# Reading a minibinder's interface with a viral dUTP diphosphatase

The starting design is a 70-residue minibinder modelled against a dUTP diphosphatase from a viral metagenome. Every structure and binding outcome here is a computed prediction, and none comes from an experiment.

Target: MEQKTNSKCIRFVVDDERAVVPAKAHPSDIGYDLTAIDVFKQISESITLFETGIRVSPPEGYYLEILPRSSMSKTGYMLANSVGTIDPDYTGTLKIALIKVAKELPDIKLPFTRCQLVLRKAEYAEMVQVESLDKTTRGEGGFGSSDKK

Starting binder: QKLSDEELLERARRFFAKVLKRNPQITAPEESLKRLGAKEEDEGRRTYELPIKDKNGIPMVMVRRVPLKQ

The binder's strand 3 runs alongside a target strand, with binder V63 forming backbone hydrogen bonds to target F12 and V14. Binder helix 1 lies against target V14 to E17, the loop after it meets target V21, and another binder loop reaches target A25 and P27.

Each candidate carries replacements in the binder and is compared with the baseline, the best design so far.

## The strands and the loop after helix 1

Problem: Would E49->L with M62->K change how the binder is predicted to bind?

Solution: Yes, it is predicted to bind far more weakly. In the baseline, binder E49 on strand 2 forms a salt bridge with target R11, and binder M62 on strand 3 rests on target F12 and V14. The candidate has no reliable pose. Losing a charge pair or putting lysine on a hydrophobic patch could each be responsible.

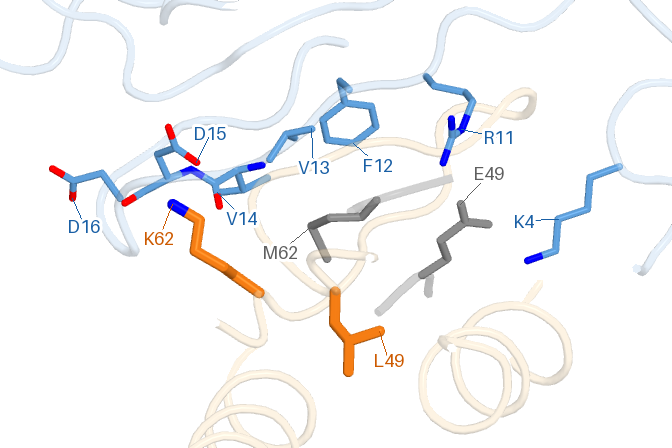
M62->K and E49->L are overlaid on the baseline pose near target R11, F12 and V14, with old side chains gray, new ones orange and target residues blue. Each close-up shows one of several predicted models, with close polar atoms joined by dashes; the text counts only contacts that most of the models share.

Problem: Is M62->D with R65->Y tolerated without loss of predicted affinity?

Solution: No, predicted affinity falls sharply, and the model cannot place the binder with confidence. Tyrosine removes the like-charge pairing of binder R65 with target R55, but aspartate brings a charge to the position covering target F12 and V14. That patch probably prefers a nonpolar partner, though neither candidate changes M62 alone.

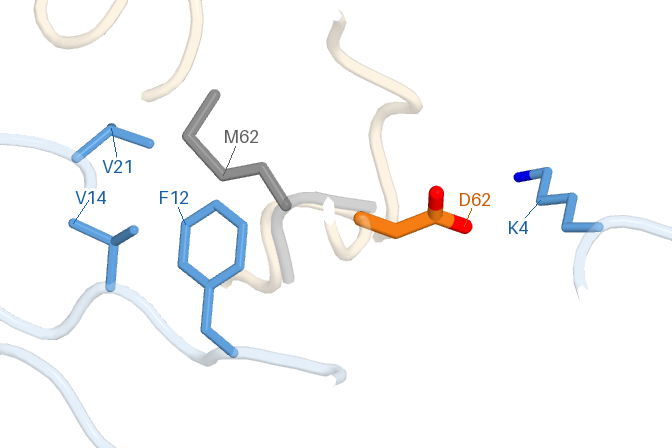
M62->D is overlaid on the baseline pose beside target F12 and V14.

Problem: Does Q25->E with V61->Y weaken the predicted interaction?

Solution: Yes, greatly, and no dependable pose emerges. Binder Q25, in the loop, hydrogen-bonds to the backbone of target V21, while binder V61 on strand 3 only grazes target R11 and F12. Glutamate lacks glutamine's side-chain donor, and tyrosine may crowd the paired strands.

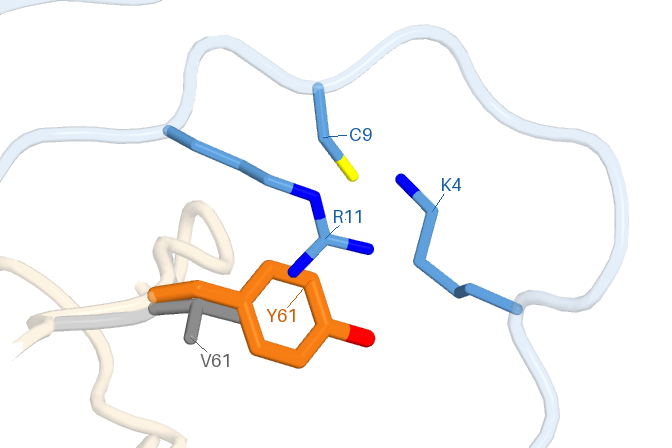
V61->Y is shown near target K4, C9 and R11.

Problem: With I26->F and E40->K, would the modelled binder hold on more firmly?

Solution: No, less firmly, and its placement is uncertain. Binder I26 sits against target V21, where a rigid ring may fit poorly. Binder E40 on strand 1 has no consistent target contact, although reversing its charge could matter indirectly.

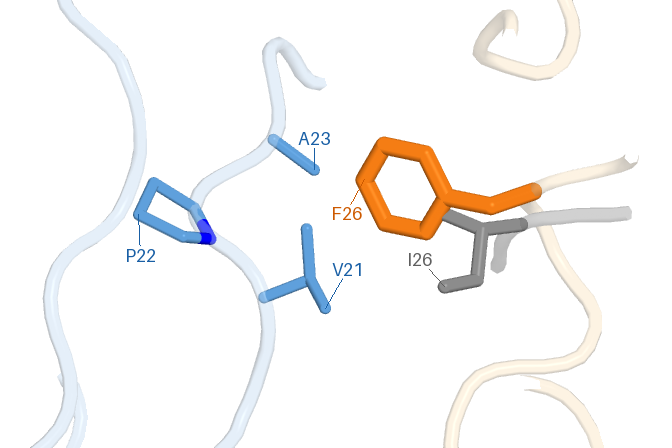
I26->F is shown beside target V21, P22 and A23.

## Helix 1 and the loops

Problem: Where does the candidate with R22->N and N23->S land relative to the baseline?

Solution: Above it in predicted binding, so both replacements enter the baseline. Binder R22, at the end of helix 1, only brushed target E17 and R18. The new N22 hydrogen-bonds to the backbone of target E17, R18 and A19. Binder S23 keeps the old asparagine's bond and packing with target V21, but gives up target A19 and V20.

Nearby, binder V19, Q25 and I52 gain packing on target V14, A23 and V21, respectively. Binder Q25 and R64 lose their bonds to target V21 and V14, and binder R65 moves away from target R55. Short polar side chains seem to suit this exposed backbone, though the pair shares the credit.

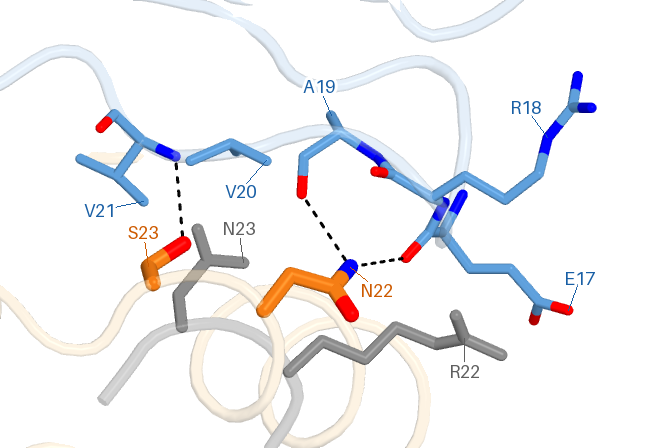
R22->N and N23->S are shown along target E17 to V21.

Problem: Would F15->Y with N56->I make any difference to predicted binding?

Solution: Yes, it becomes much weaker, with no trustworthy pose. Binder F15 on helix 1 lies across target V14 to E17, and tyrosine adds a hydroxyl that may not be accommodated. Binder N56 touches target P27 and hydrogen-bonds to the backbone of target K24, a bond that isoleucine's side chain cannot make.

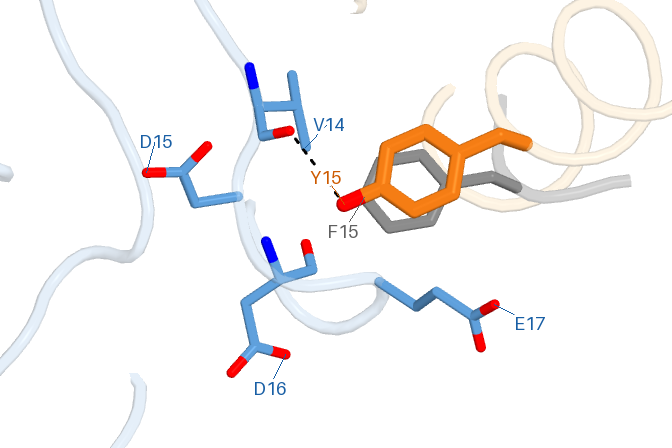
F15->Y is shown against target V14 to E17.

Problem: Can the binder take F15->Q with K55->E and keep its predicted affinity?

Solution: No, the predicted loss is large and the pose is unresolved. Glutamine makes binder position 15 polar where it had packed on target V14 to E17. In the loop, glutamate reverses the charge of binder K55 and may forfeit its hydrogen bond to the backbone of target A25.

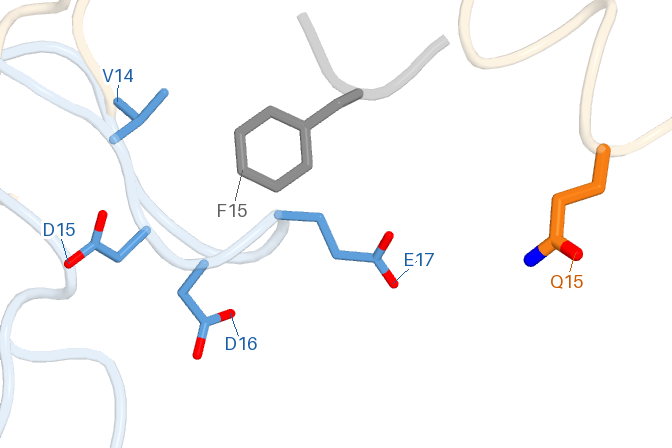
F15->Q is overlaid on the baseline pose beside target V14 to E17.

Problem: Does S23->D with N56->D loosen the modelled complex?

Solution: Yes, severely, leaving no credible pose. Binder S23 and N56 hydrogen-bond to the backbone of target V21 and K24, respectively. Aspartate's side chain normally only accepts hydrogen bonds, so it would be a poor substitute wherever the partner is a carbonyl.

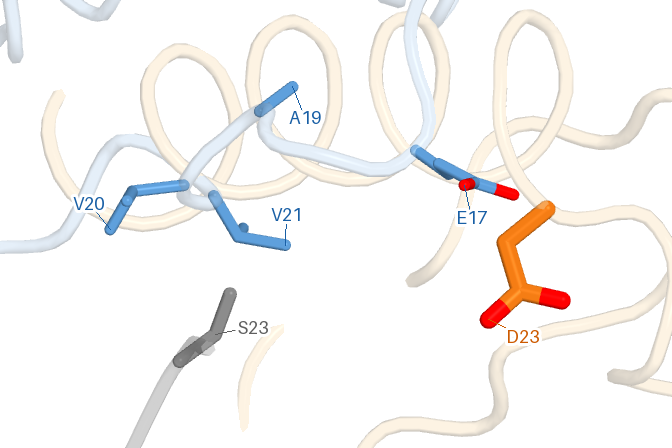
S23->D is overlaid on the baseline pose near target A19, V20 and V21.

Problem: Given S23->P and I52->L, would the binder be expected to grip more firmly?

Solution: No, far less firmly. Proline has neither a hydroxyl nor a backbone NH, and binder position 23 loses its bond and packing with target V21. On strand 2, binder I52 packed against target F12 and V21, whereas leucine just skims F12. Both changes thus uncover target V21, a plausible cause.

Binder F15 and Q25 also lose target D15 and A23, respectively. Binder R64 regains its bond to target V14, and binder R65 again approaches target R55.

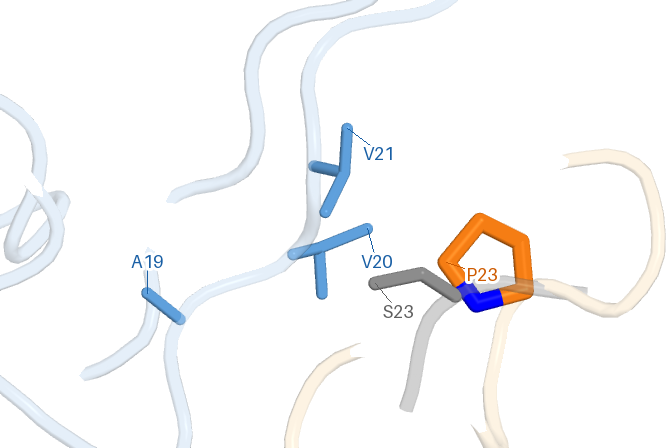
S23->P is shown beside target A19, V20 and V21.

## Strand 3 and the contacts around it

Problem: Where does K18->H with V63->N fall relative to the baseline?

Solution: Far below it in predicted binding, and without a convincing pose. Binder K18 on helix 1 packs against target E17 and forms a salt bridge that the shorter, mostly neutral histidine is unlikely to keep. Binder V63 pairs with the target strand and touches target F12 and V13. Asparagine favors strands less than valine does and may unsettle that pairing.

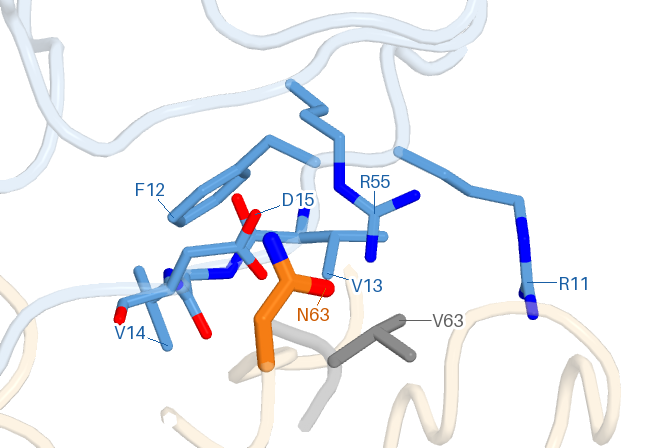
V63->N is overlaid on the baseline pose along target F12, V13 and V14.

Problem: Would I26->M with K55->R alter predicted binding?

Solution: Yes, it is predicted to be weaker. Binder M26 keeps isoleucine's contact with target V21 and adds target A23. Binder R55, however, hardly meets target A25, whose backbone the lysine had hydrogen-bonded. The lost bond may outweigh the extra packing, even though the positive charge is conserved.

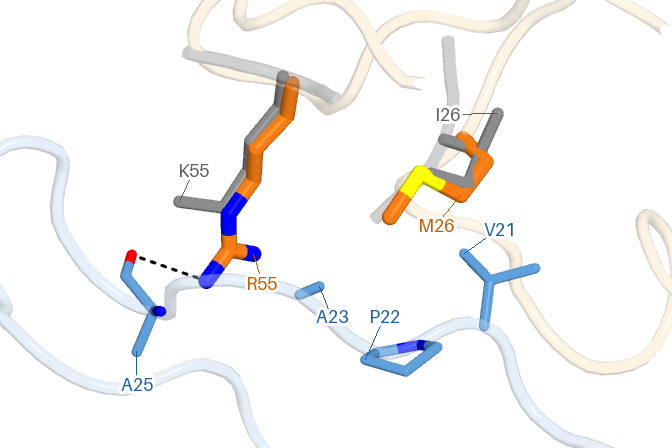
I26->M and K55->R are shown near target V21, A23 and A25.

Problem: Is I58->Y with R64->K tolerated at no cost in predicted affinity?

Solution: No, predicted affinity drops. On strand 3, binder Y58 rests on target K24 as isoleucine did, and binder K64 stays at the fringe of target V14 and D15 as arginine did. Binder I52 loses target V21, but the contacts otherwise offer little explanation.

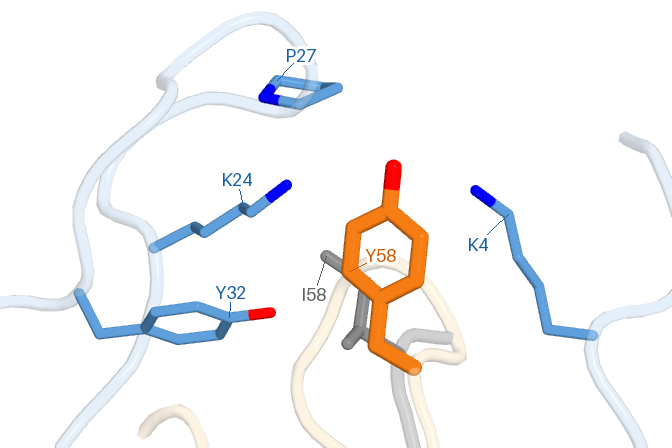
I58->Y is shown near target K24, P27 and Y32.

Problem: Does N56->F with R64->H weaken the modelled interaction?

Solution: No, the predicted interaction tightens, and this candidate becomes the baseline. Binder F56 trades asparagine's bond to target K24 for packing across target A25, H26 and P27, a surface that a broad ring could cover well. Binder H64 hydrogen-bonds to the backbone of target V14, which arginine scarcely reached.

Either replacement could drive the gain. It comes even though binder I52 loses its packing on target V21 and binder R65 nears target R55.

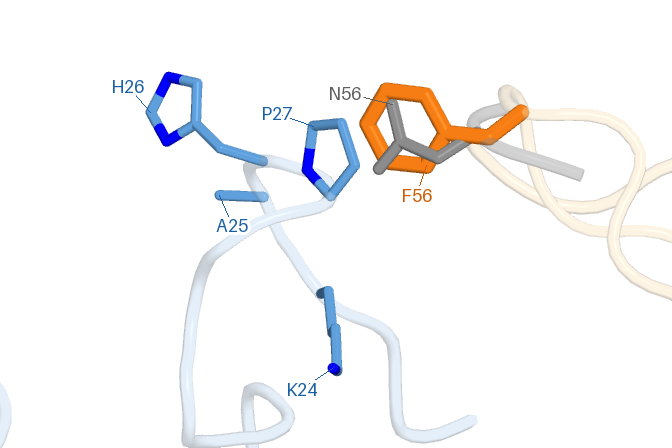
N56->F is shown against target K24 to P27.

## The side chains facing target F12 to E17 and K24 to P27

Problem: With F56->M and M62->V, would the binder be predicted to hold more tightly?

Solution: No, much less tightly. Binder M56 keeps target H26 and P27 but swaps A25 for K24. Binder V62 still meets target F12 and V14, while binder V19 loses target V14. These modest shifts do not fully explain so large a fall, though both new side chains are smaller and may fill the space less well.

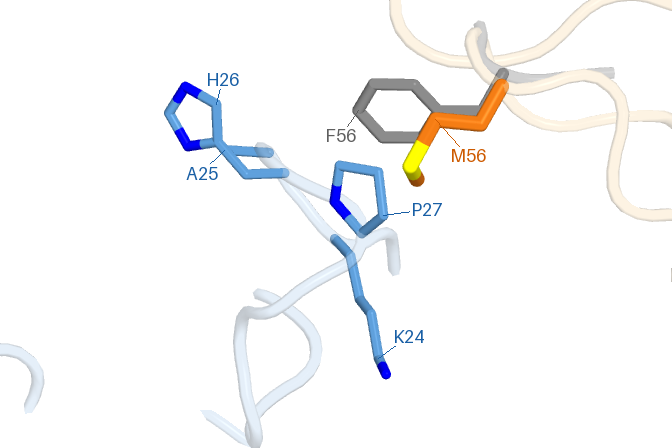
F56->M is shown against target K24 to P27.

Problem: Where does F15->P with I52->V land against the baseline?

Solution: Far below it in predicted binding, with the pose in doubt. Proline removes the ring lying on target V14 to E17 and probably distorts binder helix 1. Binder I52 is only lightly in contact with target F12 and V21, and valine shortens its reach.

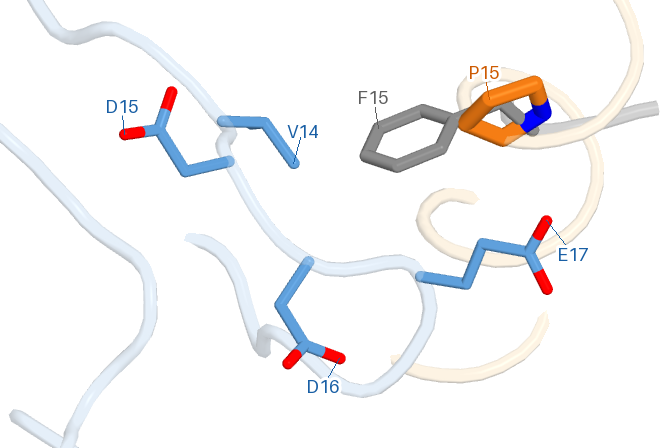
F15->P is shown beside target V14 to E17.

Problem: Would N22->D with F56->L leave the modelled binding any different?

Solution: Yes, far weaker, and the model settles on no pose. Binder N22 packs on target R18 and bonds to the backbone of target E17, R18 and A19. Aspartate keeps that shape but loses the amide donor and adds a charge near acidic target E17. Leucine at binder position 56 offers target A25 to P27 no flat ring.

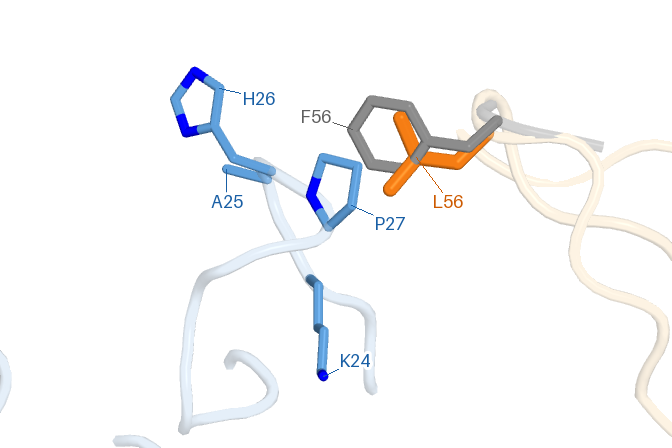
F56->L is shown against target K24 to P27.

Problem: Is F15->V with V63->I tolerated without sacrificing predicted affinity?

Solution: Yes, predicted affinity even improves, and both replacements are kept. Binder V15 touches only target E17, giving up the ring's contacts with target V14, D15 and D16, while binder V19 gains target A19. Binder I63, like valine, packs on target V13 and pairs its backbone with target V14.

A smaller side chain may let the helix settle, or isoleucine may fill the strand interface better. Either way, the ring at binder position 15 is dispensable in this combination.

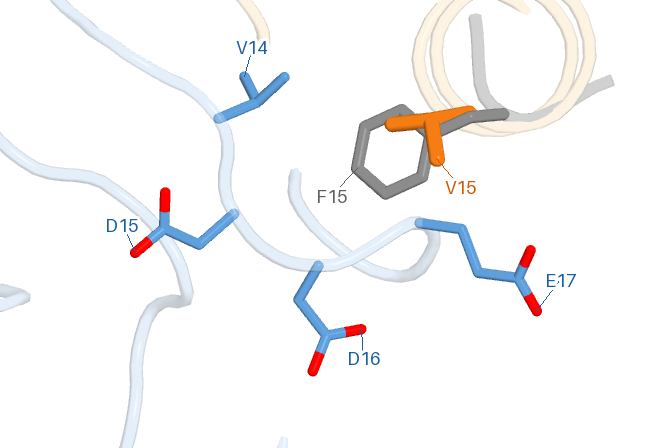
F15->V is shown beside target V14 to E17.

## The interface as a whole

The best design carries F15->V, R22->N, N23->S, N56->F, V63->I and R64->H. It is predicted to bind far better than the starting design, with a confidently modelled interface.

Resulting binder: QKLSDEELLERARRVFAKVLKNSPQITAPEESLKRLGAKEEDEGRRTYELPIKDKFGIPMVMIHRVPLKQ

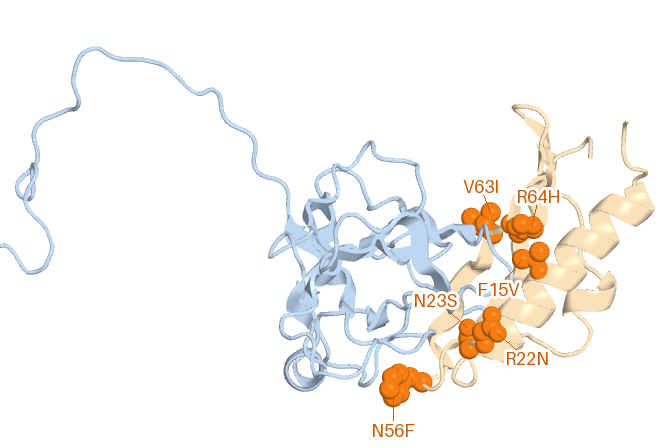
The whole complex is shown with the target pale blue, the binder pale orange and side chains that differ from the start as orange spheres.

Because replacements came in pairs, each preference is an inference. Along the target strand, the predictions favor methionine at binder position 62 over target F12 and V14, a branched hydrophobic residue at 63 against target V13, and histidine at 64 bonding to target V14.

Along target E17 to V21, they favor valines at binder positions 15 and 19, lysine at 18, and short, neutral hydrogen-bonding residues at 22 and 23. Isoleucines at binder positions 26 and 52 cover target V21. At target A25 to P27, they favor binder K55 for its backbone bond and an aromatic ring at binder position 56.

The predictions argue against a charge at binder position 62, aspartate at 22, 23 or 56, proline at 15 or 23, and asparagine at 63. Overall, they favor a binder that pairs with the target's strand, covers its nonpolar patches and offers hydrogen bonds to the exposed backbone of its loop.